# Fitting a minibinder to a SUKH superfamily protein

The binder covers a surface of a SUKH superfamily protein from Actinomycetes where a helical stretch meets several loops. The helix offers tyrosine, leucine and tryptophan beside charged residues, while the loops add another tryptophan, a glycine-rich segment and scattered charges.

Target sequence: MTAGGFLRASTYWTGPDLTDGLVSAAEEKFGYCLPTSLVDLLYQCNGGVPAGTFFRMTTPTSWAPDHFEIDAILGIGGPRGFYNEDDTGSDYLIREWGYPPIGVVLCATPSGGHDTVMLDYRALGPAGEPAVAYIDEDRVPQKIADSFADFMTSLETPDDYDR

Starting binder, 72 residues in three helices: SEIKQRILLQAFFFKYNQFKAAKEDYKKNPTKANLQAVEKFKKQIQEVLEKMKKFPALHAESLKLFLAVDGQ

Modelled complex:
Amino acid sequence: MTAGGFLRASTYWTGPDLTDGLVSAAEEKFGYCLPTSLVDLLYQCNGGVPAGTFFRMTTPTSWAPDHFEIDAILGIGGPRGFYNEDDTGSDYLIREWGYPPIGVVLCATPSGGHDTVMLDYRALGPAGEPAVAYIDEDRVPQKIADSFADFMTSLETPDDYDR
Amino acid sequence: SEIKQRILLQAFFFKYNQFKAAKEDYKKNPTKANLQAVEKFKKQIQEVLEKMKKFPALHAESLKLFLAVDGQ
């Protein structure tokens, strides 16, 4: 198991098997280098549902007093990836929902666009290791992890969350 | 596009369910806070409906659902 965990395949979320060509195309399109931990995870399963989908927050969100939830980690390619030929990926989501232009939309959430999780390239630039930010309805980025790998290890199941 | 419509419909039903729940909470306990929740979710679902106008059939059906709850 990689440091970032694993994803359960989903008929809805999982794209085609990832290729070096898809990774390169996504990076060229967005102008960002994707974290190795994310790319390794997507080689295992190109979009899907992690074991934990709850993320604890120290301040209230628009959705809960102490957390947010994700539906999936988005893949590269296919109809529902953060990069895709149907123009429904990260660039579309940023435009449609008014997310800050700080990087790449990483997750689907139950809100369908009112909140999201992004890779955040502001600190180290487009070739550096991105942080992870939560974007709520106010569109002010909240840093929630130093890296994608740290974000993945922080996700909790409902049982873990209830403790 | 079908996928763009599904993205909007997912957002619509998420807000629709929140709006319905807020209306029921206000009916049961008509506090200022519960009224503010109704008004918050009403605004948010109306924002999704505005985006849905680019897909007229989707908008028309979603608007029917919204208006049924709003008139309760």
């Amino acid at each position: 198991m990689t440091a970032g965990g694993f994803l359960r395949a989903s008929t809805y979320w999982t794209g085609p098997d990832l290729t070096d060509g898809l990774v390169s195309a996504a990076e060229e399109k967005f102008g960002y280098c994707l974290p190795t931990s994310l790319v390794d995870l997507l080689y295992q399963c190109n979009g899907g549902v992690p074991a934990g989908t709850f993320f604890r927050m120290t301040t209230p969100t628009s959705w809960a007093p102490d957390h947010f939830e994700i539906d999936a980690i988005l893949g590269i390619g296919g109809p529902r990836g953060f990069y895709n030929e149907d123009d429904t990926g990260s660039d579309y989501l940023i435009r449609e929902w008014g997310y800050p232009p700080i990087g790449v939309v990483l997750c689907a959430t139950p809100s369908g666009g009112h909140d999201t999780v992004m890779l955040d390239y502001r600190a180290l630039g487009p070739a550096g290791e991105p942080a992870v930010a939560y974007i709520d309805e106010d569109r002010v980025p909240q840093k929630i992890a130093d890296s994608f790998a740290d974000f993945m290890t922080s996700l909790e199941t409902p049982d873990d969350y209830d403790r | 596009s079908e996928i763009k419509q599904r993205i909007l419909l997912q957002a619509f039903f998420f807000k629709y369910n929140q709006f319905k729940a807020a209306k029921e909470d206000y009916k049961k306990n008509p506090t200022k806070a519960n009224l503010q929740a109704v008004e918050k979710f009403k605004k948010q679902i109306q924002e999704v409906l505005e985006k849905m106008k680019k897909f007229p059939a989707l908008h028309a059906e979603s608007l029917k659902l919204f208006l049924a709850v709003d008139g309760q």

All structures and all shifts in binding here come from computation, and none has been checked by experiment.

The binder's first helix makes most of the contacts, and its second reaches target Glu96, Trp97 and Glu137. Each mutant is built from and compared with the current lead, initially the starting binder. Residues belong to the binder unless marked as the target's.

## The first helix and the surrounding loops

Problem: What happens with Ile3 to Tyr, Lys15 to Leu and Val48 to Ala together?

Solution: Predicted binding is greatly reduced, and the mutant cannot be placed reliably. In the lead, Ile3 rests against target Pro79, Asp86 and Thr88, Lys15 pairs with target Glu137, and Val48 only grazes the surface. Leucine cannot keep that salt bridge, but any of the changes could be responsible.

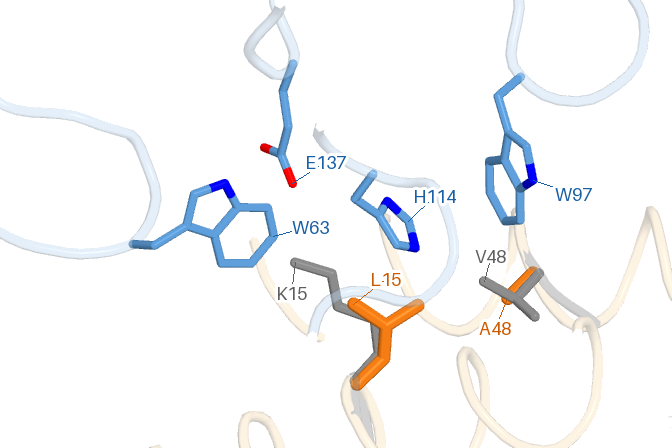
Lys15 to Leu and Val48 to Ala are overlaid on the earlier pose, with old side chains gray, new ones orange, and target Trp63, Trp97, His114 and Glu137 blue. These views use one predicted model apiece and draw its polar contacts as dashes; the text counts only contacts that most of the models share.

Problem: How does Ile3 to Glu fare?

Solution: Predicted binding is improved, and this mutant becomes the current lead. Glutamate leaves target Pro79 and Asp86 but stays against target Thr88, adding a hydrogen bond to target Tyr12 and a salt bridge to target Arg80. This polar edge probably suits an acid better than a hydrocarbon.

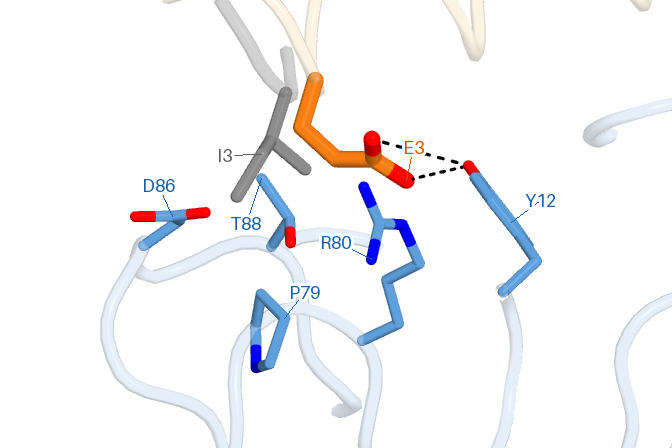
Ile3 to Glu is shown among target Tyr12, Pro79, Arg80, Asp86 and Thr88.

Problem: What does Gln10 to Thr do?

Solution: It sharply reduces predicted binding, leaving no dependable pose. Gln10 lies against target Gly112 and hydrogen bonds to target Asp71 and the backbone of target Thr109. Threonine may be too short to reach this loop, and its branched side chain is less suited to a helix.

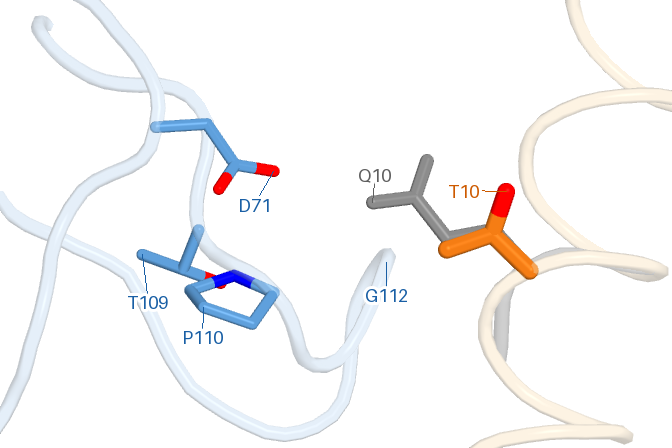
Gln10 to Thr is overlaid on the earlier pose near target Asp71, Thr109 and Gly112.

Problem: What follows from Lys4 to Ile?

Solution: Predicted binding is essentially unchanged, so the lead keeps Lys4. Both side chains lie against target Thr88 and Tyr92, suggesting that isoleucine can stand in for the hydrocarbon stem of lysine.

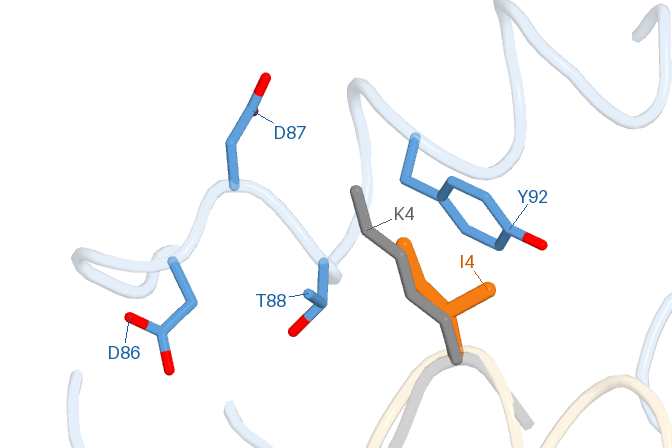
Lys4 to Ile is shown beside target Asp87, Thr88 and Tyr92.

## The middle and tip of the first helix

Problem: How do Phe14 to Asp, Lys15 to Tyr and Gln18 to Leu perform together?

Solution: Predicted binding is heavily reduced, with no convincing placement. In the lead, Phe14 nestles against target Trp63, Ser111 and His114, Lys15 pairs with target Glu137, and Gln18 hydrogen bonds to the backbone of target Ser62. Putting a charge among aromatic rings is plausibly costly, though the other changes also remove polar groups.

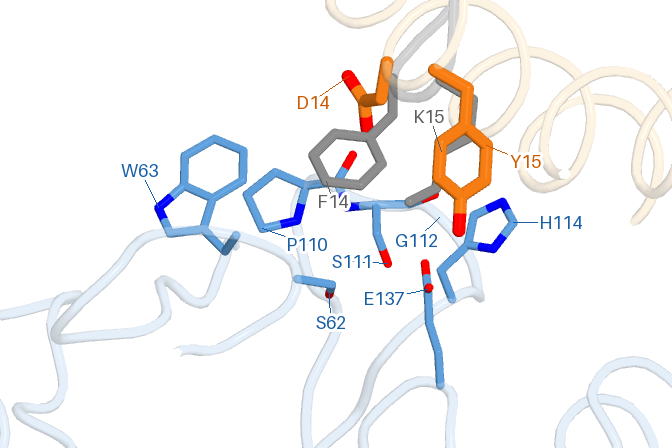
Phe14 to Asp and Lys15 to Tyr are overlaid on the earlier pose near target Trp63, Ser111, His114 and Glu137.

Problem: What about Ser1 to Lys, at the binder's tip?

Solution: Predicted binding is greatly reduced, and the pose becomes uncertain. Ser1 merely brushes target Thr88, so its contacts do not explain the result.

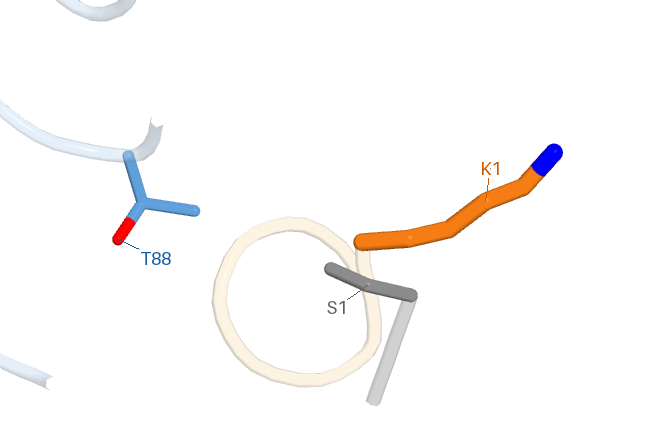
Ser1 to Lys is overlaid on the earlier pose beside target Thr88.

Problem: What comes of Ile7 to Asn, Lys15 to Phe and Ala57 to Glu?

Solution: The mutant has much reduced predicted binding and no reliable pose. Asparagine puts a polar group where Ile7 meets target Trp97, and phenylalanine removes the charge facing target Glu137. Either could hurt. Ala57, in the third helix, has no lasting target contact.

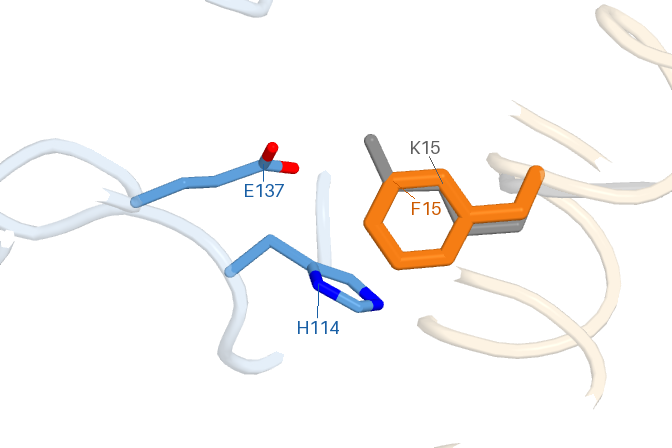
Lys15 to Phe is overlaid on the earlier pose near target His114 and Glu137.

Problem: How does the lead respond to Lys4 to Met, Ala11 to His and Lys15 to Gln?

Solution: Predicted binding is strongly reduced, and no trustworthy complex emerges. Ala11 sits against target Trp97, where histidine may not fit, and glutamine lacks the charge of Lys15. Position 4 tolerates isoleucine, making methionine a less likely cause, but none of these changes is tested alone.

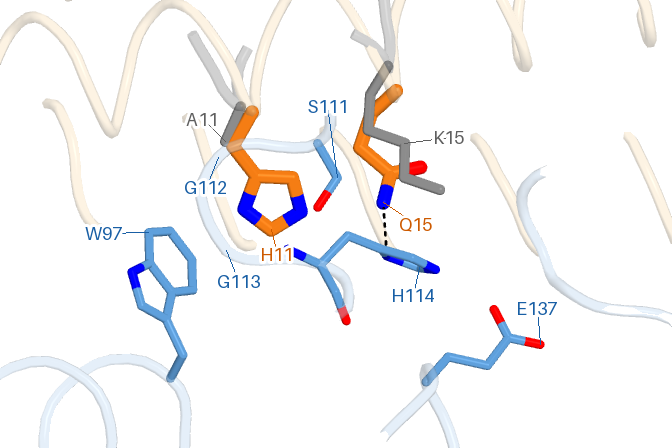
Ala11 to His and Lys15 to Gln are shown with target Trp97, Gly112, His114 and Glu137.

Problem: What is the effect of Glu3 to Gln, Phe14 to Leu and Lys51 to Met?

Solution: Together they greatly reduce predicted binding and leave the placement unresolved. Glutamine cannot form the salt bridge to target Arg80, and leucine offers target Trp63 no ring. Methionine replaces a second-helix lysine that lies on target Trp97 and hydrogen bonds to the backbone of target Glu96. These modest chemical losses may add up.

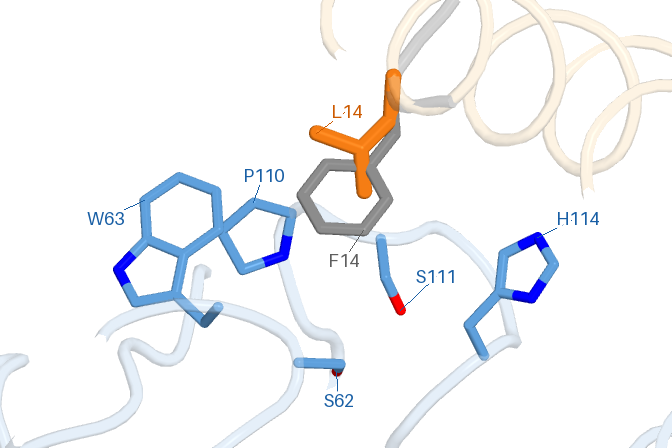
Phe14 to Leu is overlaid on the earlier pose near target Trp63, Ser111 and His114.

## Around target Tyr12, Trp63 and Glu137

Problem: What happens with Arg6 to Ile, Gln18 to Arg and Asp25 to Asn?

Solution: Predicted binding is greatly improved, and the current lead now carries all three changes. Ile6 only skims target Tyr12, losing the hydrogen bond made by Arg6. Arg18 keeps the bond to the backbone of target Ser62, and position 25 has no persistent contact either way.

Elsewhere, Ile7 reaches target Gly112, Ala11 bonds backbone to backbone with target Ser111, and Lys15 hydrogen bonds to target His114. Gln10 loses its hydrogen bonds and Lys15 its salt bridge, so those links appear dispensable in this setting. The helix may sit better against the glycine-rich loop, but no single change can take the credit.

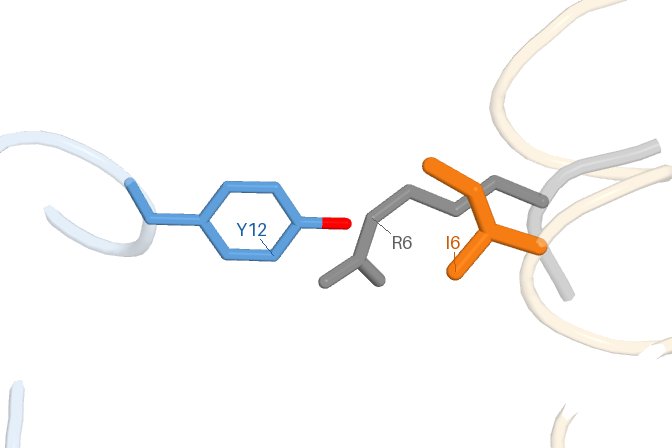
Arg6 to Ile is shown beside target Tyr12.

Problem: How does Phe14 to His fare?

Solution: Predicted binding is reduced. Histidine still meets target Trp63, Ser111 and His114 but loses touch with target Ser62. Its smaller, more polar ring probably fills this site less well.

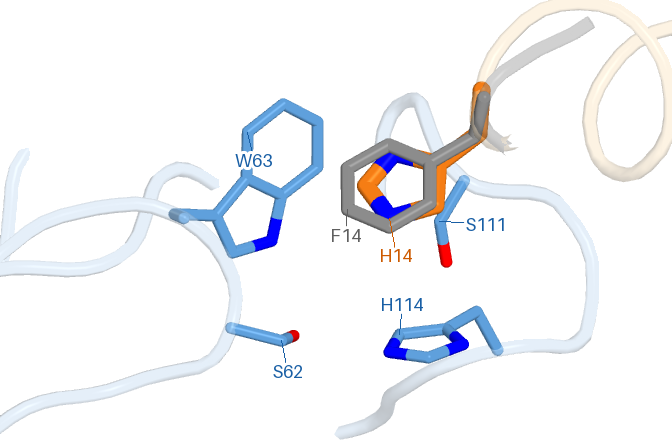
Phe14 to His is shown among target Ser62, Trp63, Ser111 and His114.

Problem: What if Phe14 to His comes with Arg18 to Tyr and Gln44 to Phe?

Solution: Predicted binding is greatly reduced. All the new rings touch target Trp63, and the backbone partner of position 18 shifts from target Ser62 to target Trp63. However, position 44 loses its hydrogen bond to target Glu137, and Ile7 leaves target Trp97 and Gly112. The added aromatic contact apparently does not compensate.

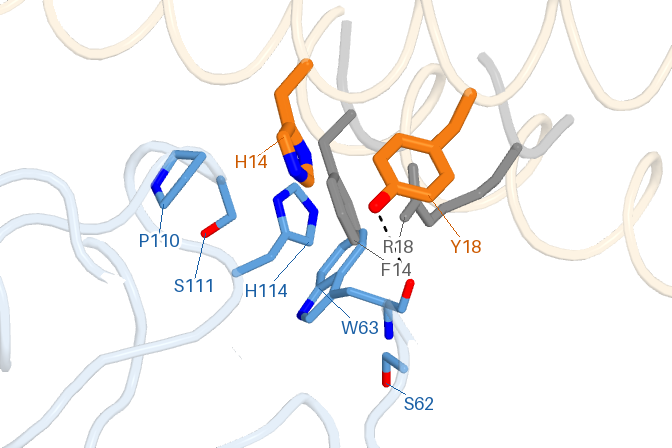
Phe14 to His and Arg18 to Tyr are shown with target Ser62, Trp63, Pro110 and Ser111.

Problem: What results from Phe14 to His, Phe19 to Leu and Gln44 to Phe?

Solution: This set also sharply reduces predicted binding. His14 exchanges target Ser62 and His114 for target Pro110, Phe44 touches target Glu137 without a hydrogen bond, and position 19 makes no stable contact. Ile7 again leaves target Trp97 and Gly112, suggesting that the changes disturb the seating of the first helix.

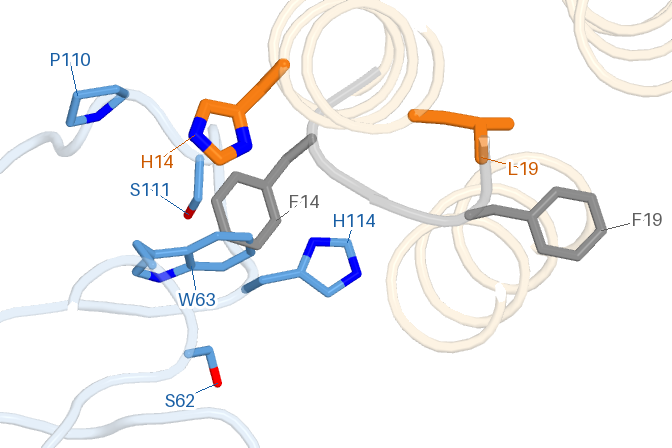
Phe14 to His and Phe19 to Leu are shown with target Ser62, Trp63, Pro110 and His114.

Problem: How do Gln44 to Phe, Glu47 to Lys and Gly71 to Ser perform?

Solution: Predicted binding is much reduced. Lys47 gains a salt bridge to target Glu137, but Lys40 loses its own. Phe44 gives up the hydrogen bond to that acid while lying against it and target Trp63 and His114. Position 71 stays off the interface. A nonpolar ring beside a carboxylate is a plausible cause, though it is not isolated.

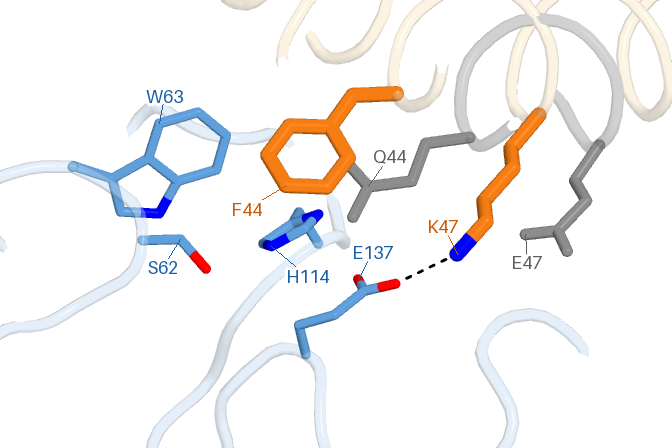
Gln44 to Phe and Glu47 to Lys are shown near target Trp63, His114 and Glu137.

## The target helix and its flanking loops

Problem: What do Glu3 to Leu, Ile7 to Met and Gln44 to Tyr do?

Solution: They strongly reduce predicted binding. Met7 preserves the contacts with target Leu93, Trp97 and Gly112. Leu3, however, keeps only target Thr88, losing target Tyr12 and Arg80, and Tyr44 leans on target His114 and Glu137 without the former hydrogen bond. The missing polar links seem the likelier explanation.

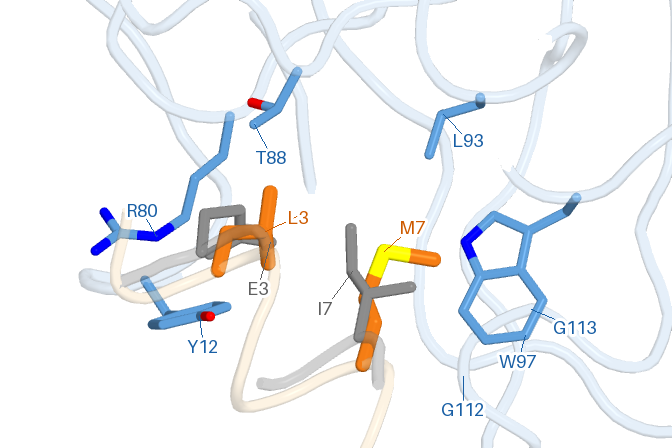
Ile7 to Met and Glu3 to Leu are shown with target Tyr12, Arg80, Leu93 and Trp97.

Problem: What follows from Glu3 to Asp, Gln10 to Ala and Lys51 to Glu?

Solution: Predicted binding is greatly reduced, and the modelled pose is unreliable. Aspartate has less reach toward target Tyr12 and Arg80, and alanine trims the side chain lying on target Gly112. Glu51 replaces a salt-bridge partner of target Glu96 with a like charge. Each could contribute.

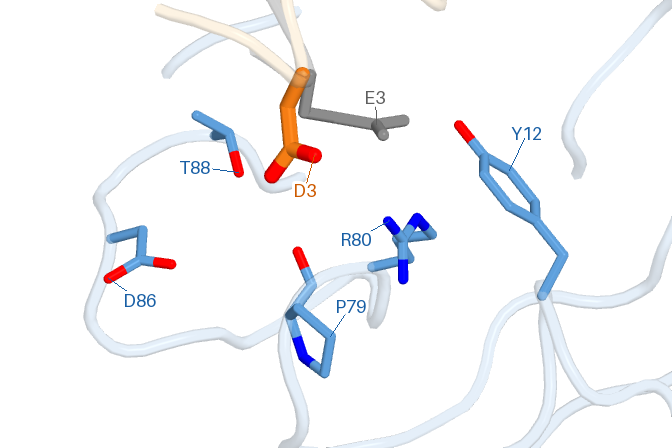
Glu3 to Asp is shown near target Tyr12, Arg80 and Thr88.

Problem: What about Glu3 to Asp, Lys4 to Trp and Lys51 to Glu?

Solution: Again predicted binding is heavily reduced, with no clear placement. Gln10 is intact, but the shorter acid and reversed charge recur. Tryptophan also adds bulk beside target Thr88 and Tyr92 and cannot keep the salt bridge that Lys4 now makes to target Asp87. These possible costs cannot be separated.

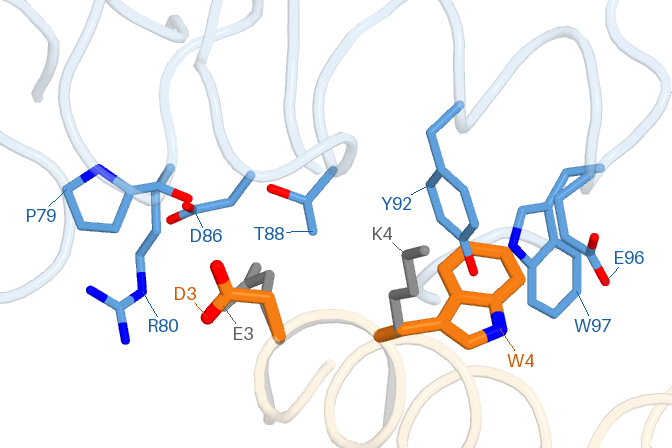
Glu3 to Asp and Lys4 to Trp are overlaid on the earlier pose near target Arg80, Thr88 and Tyr92.

Problem: How does a mutant with Ser1 to Asn, Leu8 to Lys and Gln10 to Arg fare?

Solution: Its predicted binding is sharply reduced despite new contacts. Asn1 hydrogen bonds to the backbone of target Asp86, Lys8 pairs with target Glu96, and Arg10 pairs with target Asp71. Meanwhile, Ile7 leaves target Gly112 and Ala11 loses its backbone bond to target Ser111. Poorer seating on that loop, or a charge replacing leucine against target Trp97, may outweigh the gains.

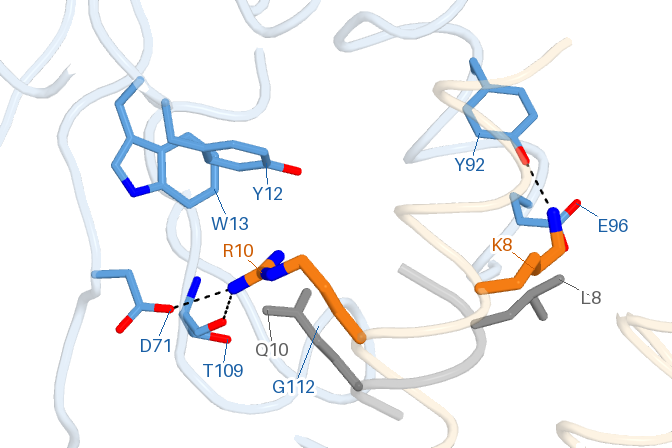
Gln10 to Arg and Leu8 to Lys are shown with target Trp13, Asp71, Tyr92 and Glu96.

Problem: What does Arg18 to Tyr do alone?

Solution: Predicted binding is greatly reduced. Its hydrogen bond moves from the backbone of target Ser62 to that of target Trp63. Although Gln10 gains hydrogen bonds, Phe14 loses target Ser62 and His114, and Ala11 exchanges its bond to target Ser111 for one to target His114. The rigid ring may nudge the helix into a less favorable position.

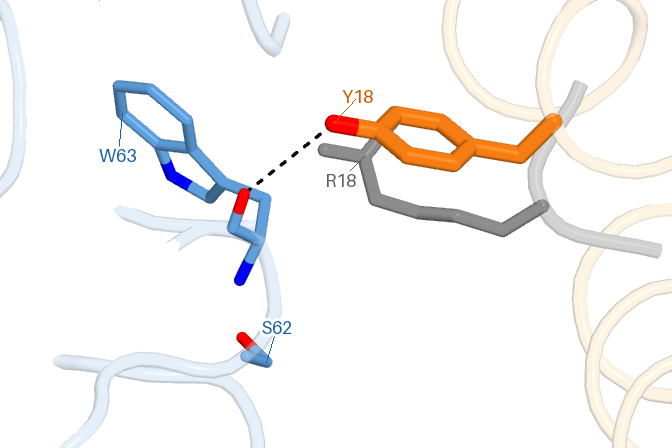
Arg18 to Tyr is shown beside target Ser62 and Trp63.

## The whole interface

The best design combines Ile3 to Glu, Arg6 to Ile, Gln18 to Arg and Asp25 to Asn. Its predicted binding is greatly improved over the start, and its interface is modelled with confidence.

Final sequence: SEEKQIILLQAFFFKYNRFKAAKENYKKNPTKANLQAVEKFKKQIQEVLEKMKKFPALHAESLKLFLAVDGQ

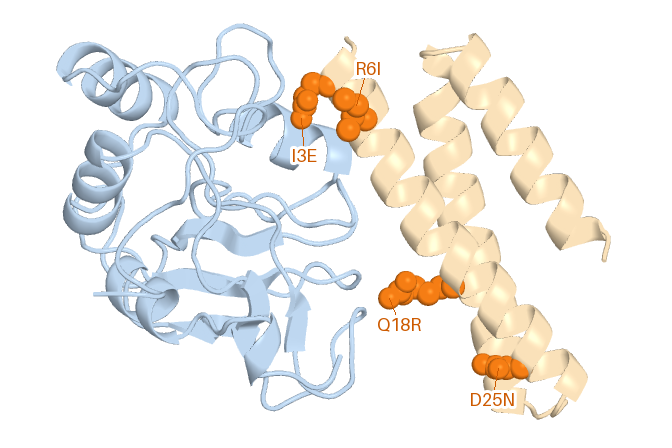
The final complex has the target in pale blue and the binder in pale orange, with side chains that differ from the start as orange spheres.

The predictions favor a first helix with a nonpolar center: Ile7, Leu8 and a small Ala11 against target Trp97, and Phe14 against target Trp63 and His114. Long polar side chains flank it. Glutamate at position 3 reaches target Tyr12 and Arg80, Gln10 lies on target Gly112, Lys15 meets target His114, and a flexible hydrogen-bond donor at position 18 reaches the backbone of target Ser62. Position 4 accepts lysine or isoleucine in the lead where they are compared.

On the second helix, the favored design meets target Glu137 with Lys40 and Gln44, and target Glu96 with Lys51 and Lys54.

Single changes argue against lysine at position 1, threonine at 10, histidine at 14 and tyrosine at 18. Combined changes warn, less directly, against replacing Glu3 or Lys15, placing a ring at 44, or putting an acid at 51. Overall, the predictions favor keeping the first helix seated on target Trp97 and the glycine-rich loop over adding contacts that disturb it.